# Mutations in a minibinder against antitermination protein Q

Target, antitermination protein Q: MTCTRINKALSDAFTAHSHWCRTGKSLASSKALMTAITGKDQRKIVPLEEQIEALLCRMASRELILADCIRMEHGAGWQSVARRRSPRTRNFLWLESTTYQKANLLGLTTRHYLAYLARARNEILGGLTQ

Starting binder: MSEVSEDLIEAYADYAIAILKEGKDFPVERLIGNKEDFERVLEKLKKKLSEEEIKKLEELYEKRMKELEEKKKQ

Structure prediction before any mutation:
């Protein structure tokens, strides 16, 4: 599995996770994504989206800003993040937000935001492949 | 509604503990509108948090549920 294929599969997994956060439903592609990321058969019964959520929750317990960056980037529970990080911002609309606006909401420069995202993605990938 | 795994329930409990220190709002967006899952998380938290902290968390949950009901009326 090339780095490019793994990166695409991981990005699609975060999209599936964000969809699950909004709807409670798994995407049809989630089993294929888990196999592409892990290289393992599907003997685990826990859906990919739930694994990502559990990993994000545990990441938050250790280093909250990392989890907040992932959630903000992909829209996975962005409302709670926005309410906690910027309670004075009454009209933040995630769908219309730019990378700069996401970073600013978290109190970060764009460079720091992107660096945190890269670290957080690698940690989630590591958790999924264990 | 599919039941979420016990591992996720425990992860939510850990997350709620971490976020409760940070703010004045309910920490786990995914539990809003999912009372059964919230009650499962509360059972884990009762072993780790004081009665006062549990009551605060329940009050925050009810506030968000009232907000959800108000949005449905608009």
């Amino acid at each position: 599995m090339t780095c490019t294929r793994i990166n695409k599969a991981l990005s699609d997994a975060f999209t599936a996770h964000s969809h699950w956060c909004r709807t409670g439903k798994s995407l049809a592609s989630s089993k294929a994504l888990m196999t592409a990321i892990t290289g393992k058969d599907q003997r685990k019964i826990v859906p990919l989206e739930e694994q990502i959520e559990a990993l994000l929750c545990r990441m938050a317990s250790r280093e909250l800003i990392l989890a907040d960056c992932i959630r903000m980037e992909h829209g996975a529970g962005w409302q709670s993040v926005a309410r906690r990080r910027s309670p004075r911002t009454r009209n933040f609309l995630w769908l219309e937000s730019t990378t700069y606006q996401k970073a600013n909401l978290l109190g970060l420069t764009t460079r720091h935001y992107l660096a945190y995202l890269a670290r957080a993605r690698n940690e989630i990938l590591g958790g999924l492949t264990q | 509604m599919s039941e979420v795994s016990e591992d996720l329930i425990e992860a939510y409990a850990d997350y709620a503990i971490a976020i409760l220190k940070e703010g004045k709002d309910f920490p786990v967006e995914r539990l809003i509108g999912n009372k059964e899952d919230f009650e499962r998380v509360l059972e884990k938290l009762k072993k780790k948090l004081s009665e006062e902290e549990i009551k605060k968390l329940e009050e925050l949950y009810e506030k968000r549920m009232k907000e959800l009901e108000e949005k449905k009326k608009q």

All structures and binding outcomes here were predicted by computation, and none was measured.

## Round 1: Tyr15 to Glu, Ile17 to Val

Mutating the binder's Tyr15 to Glu and Ile17 to Val, both in helix 1, lowered computed binding. Glu15 still lay against target Cys57 and Ala60 and paired with Arg71, but approached the like-charged Glu53, which lost its hydrogen bond to binder Tyr12. Neither residue at position 17 made steady contact.

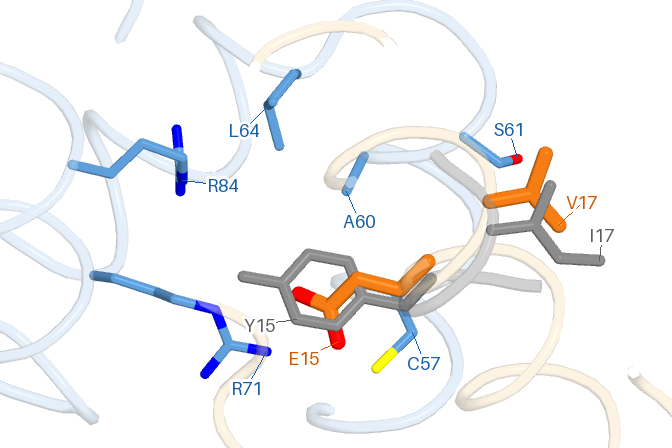
Tyr15 to Glu and Ile17 to Val (old side chains gray, new orange), with target Cys57, Ala60 and Arg71 (blue). Here and below, any dashes link polar atoms that lie close in one sampled model; the text counts only contacts that most of the models share.

## Round 2: Asp25 to Asn, Phe26 to Leu

The loop mutations Asp25 to Asn and Phe26 to Leu ranked far below the start. Asp25 had formed a salt bridge with target Arg83, while Phe26 grazed target Ser80. Losing the charge may have mattered, but the variant could not be placed reliably.

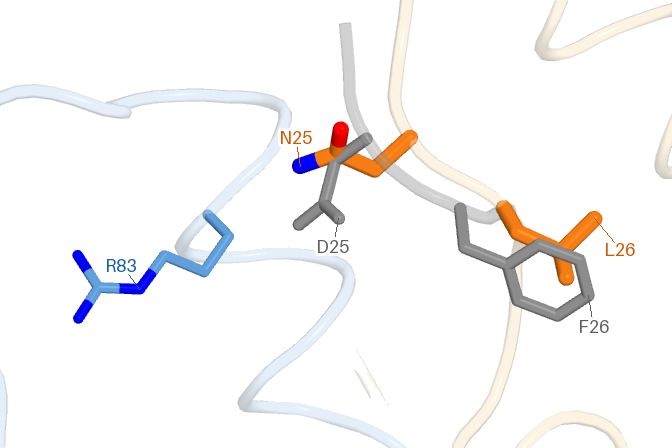
Asp25 to Asn and Phe26 to Leu, with target Arg83.

## Round 3: Ser5 to Tyr, Glu29 to Thr

Computed binding fell sharply with Ser5 to Tyr in the N-terminal loop and Glu29 to Thr in helix 2. The Ser5 backbone had hydrogen-bonded to target Glu50, and Glu29 to target Ser80. The new complex was too uncertain to interpret.

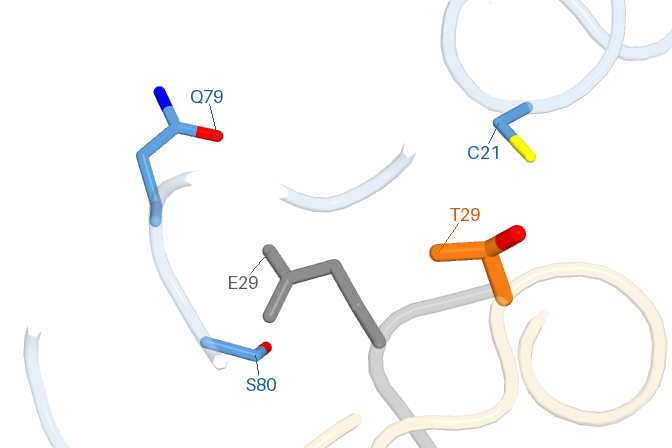
Glu29 to Thr, with target Gln79 and Ser80.

## Round 4: Tyr15 to Glu, Asp25 to Glu

Tyr15 to Glu with Asp25 to Glu ranked higher and became the running best. Glu15 kept contact with target Cys57 and Ala60, this time without approaching Glu53, and Glu25 preserved the bridge to target Arg83. Binder Asp14 traded a hydrogen bond to target Ser61 for a salt bridge with Arg58. This round did not isolate either mutation.

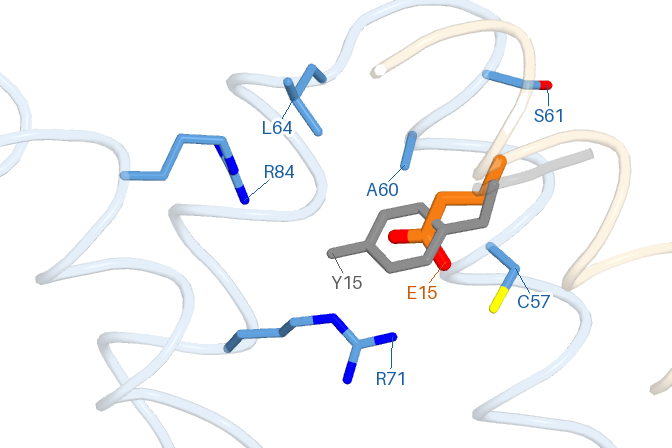
Tyr15 to Glu, with target Cys57, Ala60 and Ser61.

## Round 5: Val4 to Tyr, Lys24 to Glu

Val4 to Tyr and Lys24 to Glu, both in loops, left computed binding about level and were not kept. Position 4 shifted from target Glu50 to Trp20. Glu24 removed a positive charge beside target Arg84 and Arg85, but any relief may have been offset, since binder Glu29 lost its hydrogen bond to target Ser80.

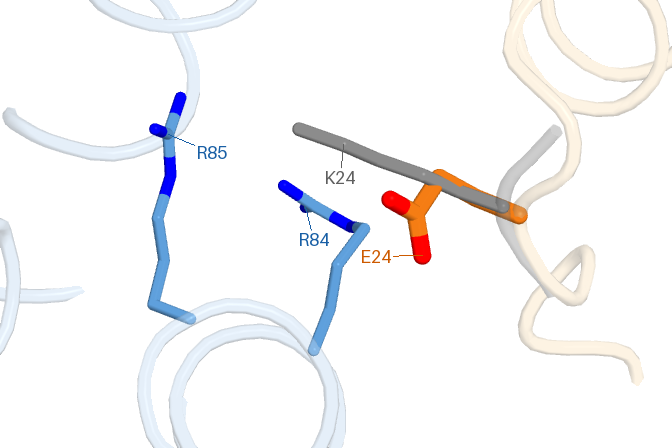
Lys24 to Glu, with target Arg84 and Arg85.

## Round 6: Val4 to Ile, Asp37 to Asn

Computed binding went up with Val4 to Ile and Asp37 to Asn, and both were carried forward. Isoleucine rested against target Glu50 as valine had, perhaps contributing more nonpolar surface. Position 37, in helix 3, had no steady contact before or after, so the source of the gain remained unclear.

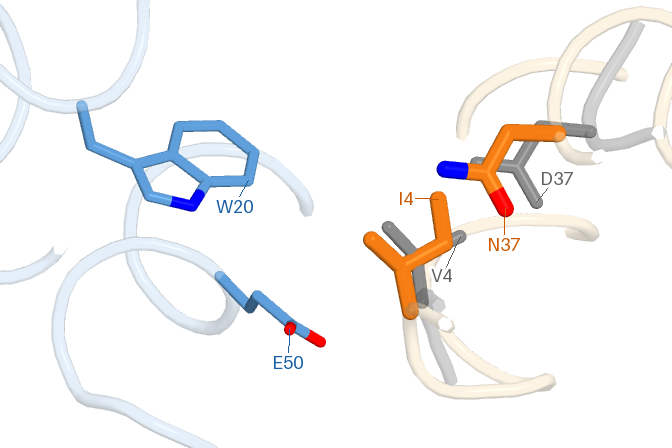
Val4 to Ile and Asp37 to Asn, with target Trp20 and Glu50.

## Round 7: Asp7 to Glu, Lys24 to Ile

Asp7 to Glu with Lys24 to Ile ranked far below the running best. In helix 1, Asp7 had held target Arg58 through a salt bridge and a backbone hydrogen bond. Glutamate hardly reached that arginine, suggesting that length mattered as well as charge. Ile24 also gave up the contact with target Arg84.

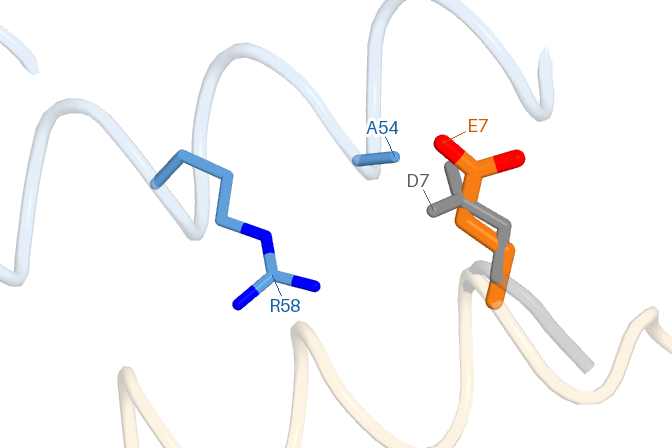
Asp7 to Glu, with target Ala54 and Arg58.

## Round 8: Glu25 to Asp

Reverting Glu25 to Asp, on its own, lowered computed binding. The salt bridge to target Arg83 disappeared, leaving a faint contact with Arg84. Aspartate had made that bridge in the starting design, but this background apparently needed glutamate's extra methylene.

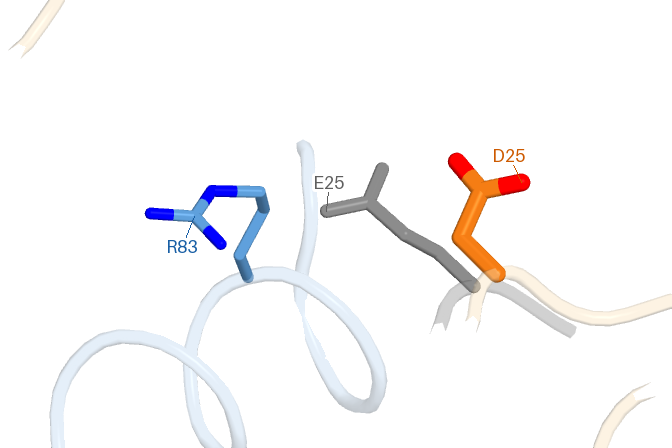
Glu25 to Asp, with target Arg83.

## Round 9: Met1 to Trp, Glu3 to Gln

At the N-terminus, Met1 to Trp and Glu3 to Gln ranked lower. Methionine had only brushed the target, whereas tryptophan hydrogen-bonded to the backbone of target Trp20 and lay against Cys21, Thr23 and Gly24. Position 3 stayed marginal to target Glu50. The added contacts did not explain the decline.

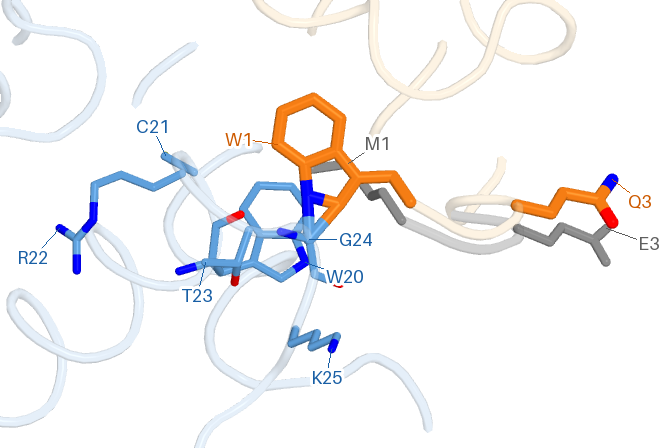
Met1 to Trp and Glu3 to Gln, with target Trp20, Cys21, Thr23 and Gly24.

## Round 10: Lys24 to Gly, Glu25 to Asp

Computed binding went down with Lys24 to Gly and Glu25 to Asp. Glycine, lacking a side chain, retained little contact with target Arg84. Asp25 again missed target Arg83, so it alone might have accounted for the drop.

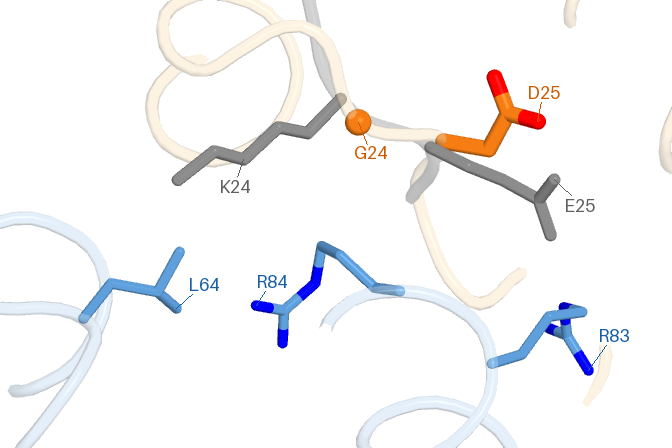
Lys24 to Gly and Glu25 to Asp, with target Arg83 and Arg84.

## Round 11: Ala11 to Val, Arg64 to Leu

Combining Ala11 to Val with Arg64 to Leu ranked far lower and gave no dependable binding geometry. Ala11, in helix 1, had nestled among target Ala54, Cys57 and Arg58, where a branched valine may not have fitted. Arg64, in helix 4, had leaned on target Arg83 despite their like charges, and its loss could also have contributed.

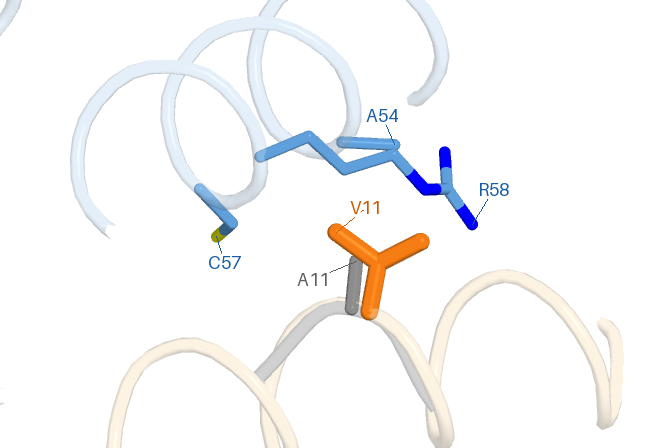
Ala11 to Val, laid onto the earlier design's pose, with target Ala54, Cys57 and Arg58.

## Round 12: Asp7 to Glu, Ala18 to Gln

Within helix 1, Asp7 to Glu and Ala18 to Gln reduced computed binding. Gln18 met target Ser61 as alanine had, but Glu7 again lost both bonds to target Arg58. The repetition strengthened the case for the shorter acid.

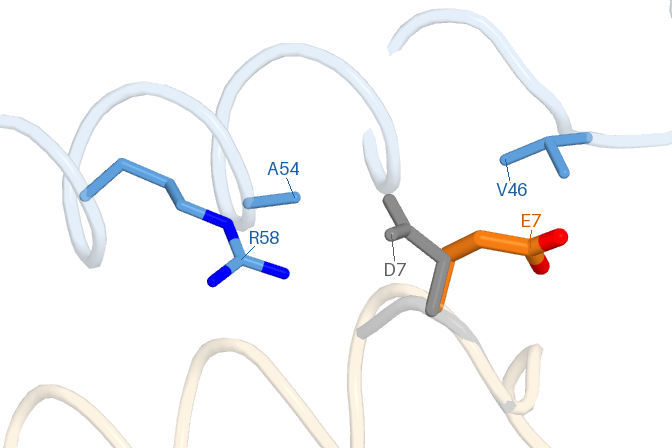
Asp7 to Glu, with target Val46, Ala54 and Arg58.

## Round 13: Tyr12 to Met, Glu15 to Asp

A large fall in computed binding followed Tyr12 to Met and Glu15 to Asp. Tyr12 had covered target Glu53 and Cys57 and hydrogen-bonded to Glu53; methionine, with neither ring nor hydroxyl, only skimmed them. Asp15 kept target Cys57 but lost Ala60. Both changes plausibly loosened the fit of helix 1.

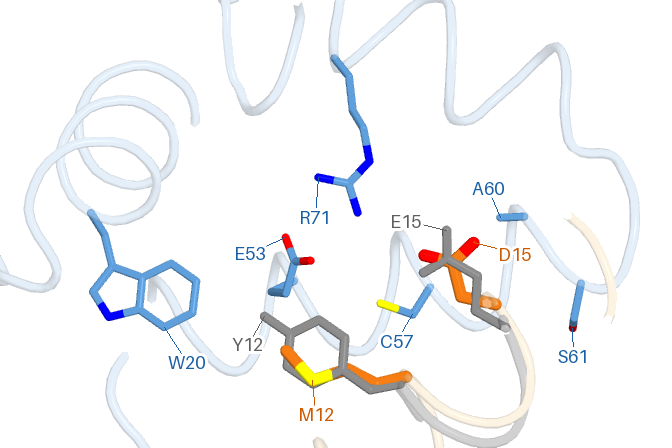
Tyr12 to Met and Glu15 to Asp, with target Glu53, Cys57 and Ala60.

## Round 14: Glu29 to Gln, Arg30 to Lys

Glu29 to Gln and Arg30 to Lys, in helix 2, ranked far lower. In the running best, Glu29 bridged to target Arg83 and Arg30 to target Glu53. Gln29 instead hydrogen-bonded to target Ser80, and Lys30 settled against target Trp20. These conservative mutations thus removed both bridges, a likely cause of the fall.

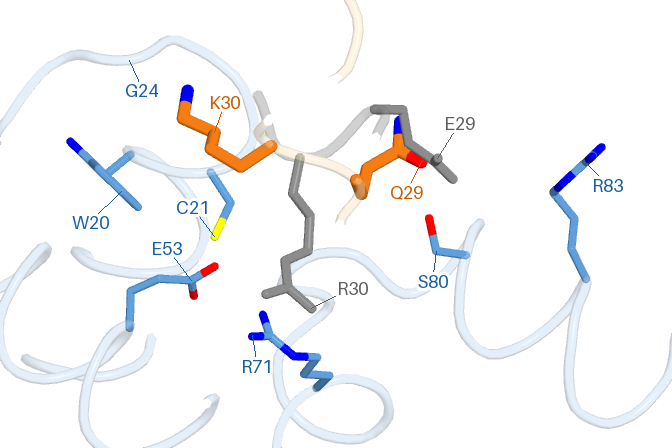
Glu29 to Gln and Arg30 to Lys, with target Trp20, Glu53, Ser80 and Arg83.

## Round 15: Ile4 to Glu, Arg64 to Ser

Computed binding dropped steeply with Ile4 to Glu and Arg64 to Ser. Glu4 largely lost contact with target Glu50, possibly through repulsion between acids, and the short Ser64 no longer reached target Arg83. Either loss could have dominated.

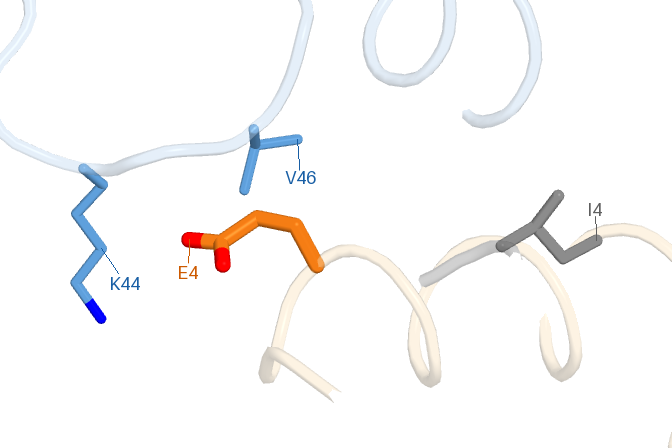
Ile4 to Glu, with the old binder laid onto the new pose beside target Lys44 and Val46.

## Round 16: Asp7 to Tyr, Arg30 to Ser

The design carrying Asp7 to Tyr and Arg30 to Ser ranked far lower. Tyr7 lay against target Val46 and Ala54 instead of pairing with Arg58, and Ser30 offered target Glu53 only a hydrogen bond. A bridge from binder Asp14 to target Arg58 apparently could not compensate for the lost charge pairs.

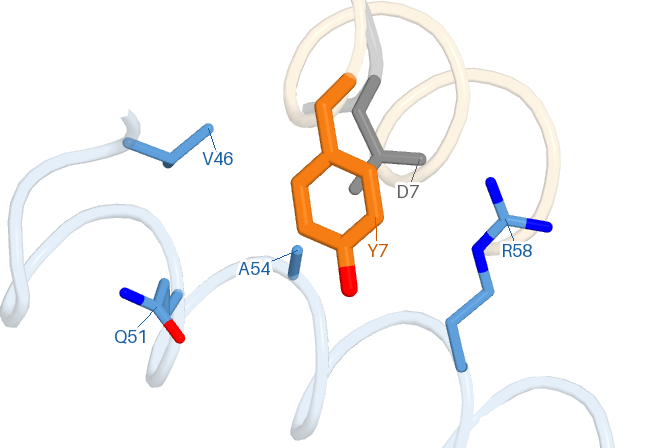
Asp7 to Tyr, with target Val46, Ala54 and Arg58.

## Round 17: Glu3 to Lys

Glu3 to Lys raised computed binding and gave a new running best. Both residues merely grazed target Glu50, so direct contacts did not explain the gain. Reversing the charge near that acid may have improved longer-range electrostatics.

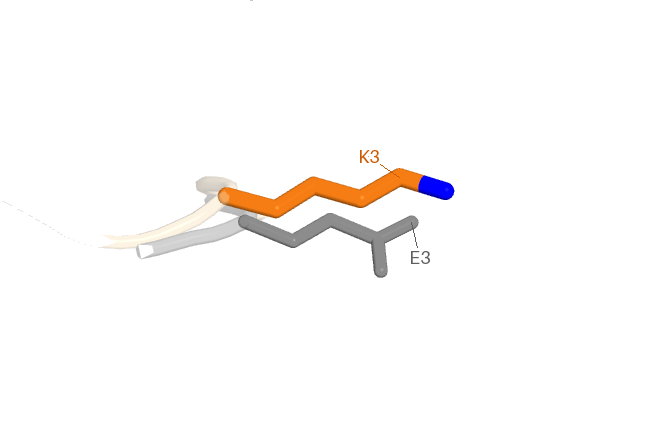
Glu3 to Lys, with no target residue close enough to draw.

## Round 18: Pro27 to Val, Arg30 to Tyr

Pro27 to Val with Arg30 to Tyr ranked lower. The loop proline had rested on target Ser80, which valine scarcely met. Tyr30 contacted target Trp20 instead of bridging to Glu53, and binder Glu25 lost its bridge to target Arg83. The aromatic contact seemed a poor substitute.

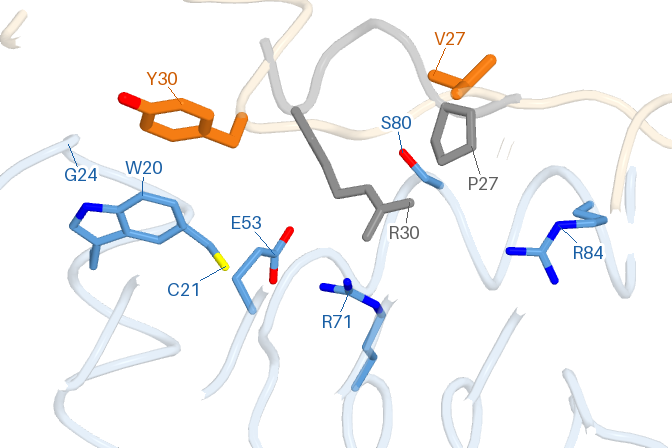
Pro27 to Val and Arg30 to Tyr, with target Trp20, Glu53 and Ser80.

## The resulting design and the target's preferences

The round 17 design was the overall best and ranked far above the start, with a confidently predicted interface. It carried Glu3 to Lys, Val4 to Ile, Tyr15 to Glu, Asp25 to Glu and Asp37 to Asn.

Final binder: MSKISEDLIEAYADEAIAILKEGKEFPVERLIGNKENFERVLEKLKKKLSEEEIKKLEELYEKRMKELEEKKKQ

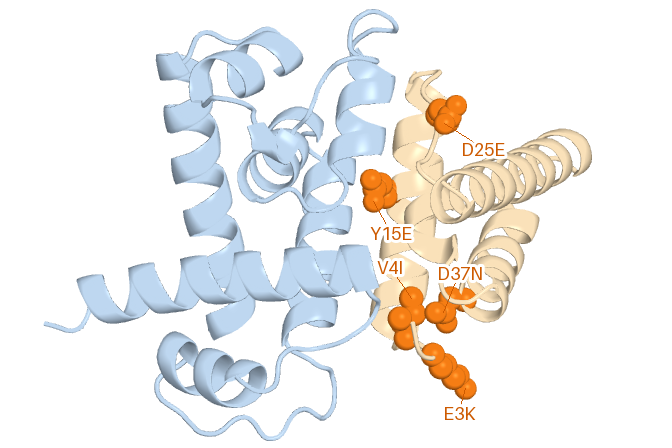
The final complex, with the target pale blue, the binder pale orange and side chains that differ from the start as orange spheres.

The predictions favored a binder whose helix 1 fitted closely along the target from Glu50 to Ser61. This meant a short acid at binder position 7 for target Arg58, a small Ala11, an aromatic hydrogen-bonding Tyr12, and enough length at position 15 to reach target Ala60. Binder Leu8, never mutated, supplied nonpolar contact with target Trp20 and Ala54.

Around this core, they favored binder Glu25 and Glu29 facing target Arg83, Arg30 facing target Glu53, and a positive Lys3 and nonpolar Ile4 near target Glu50. Only the preferences at positions 3 and 25 rested on single mutations; the others were inferred from pairs. The predictions argued against lengthening Asp7, enlarging Ala11, shortening Glu25, or replacing Tyr12, Glu29, Arg30 or Arg64. At the modelled salt bridges, keeping the charge while changing the side chain's reach or shape was often insufficient.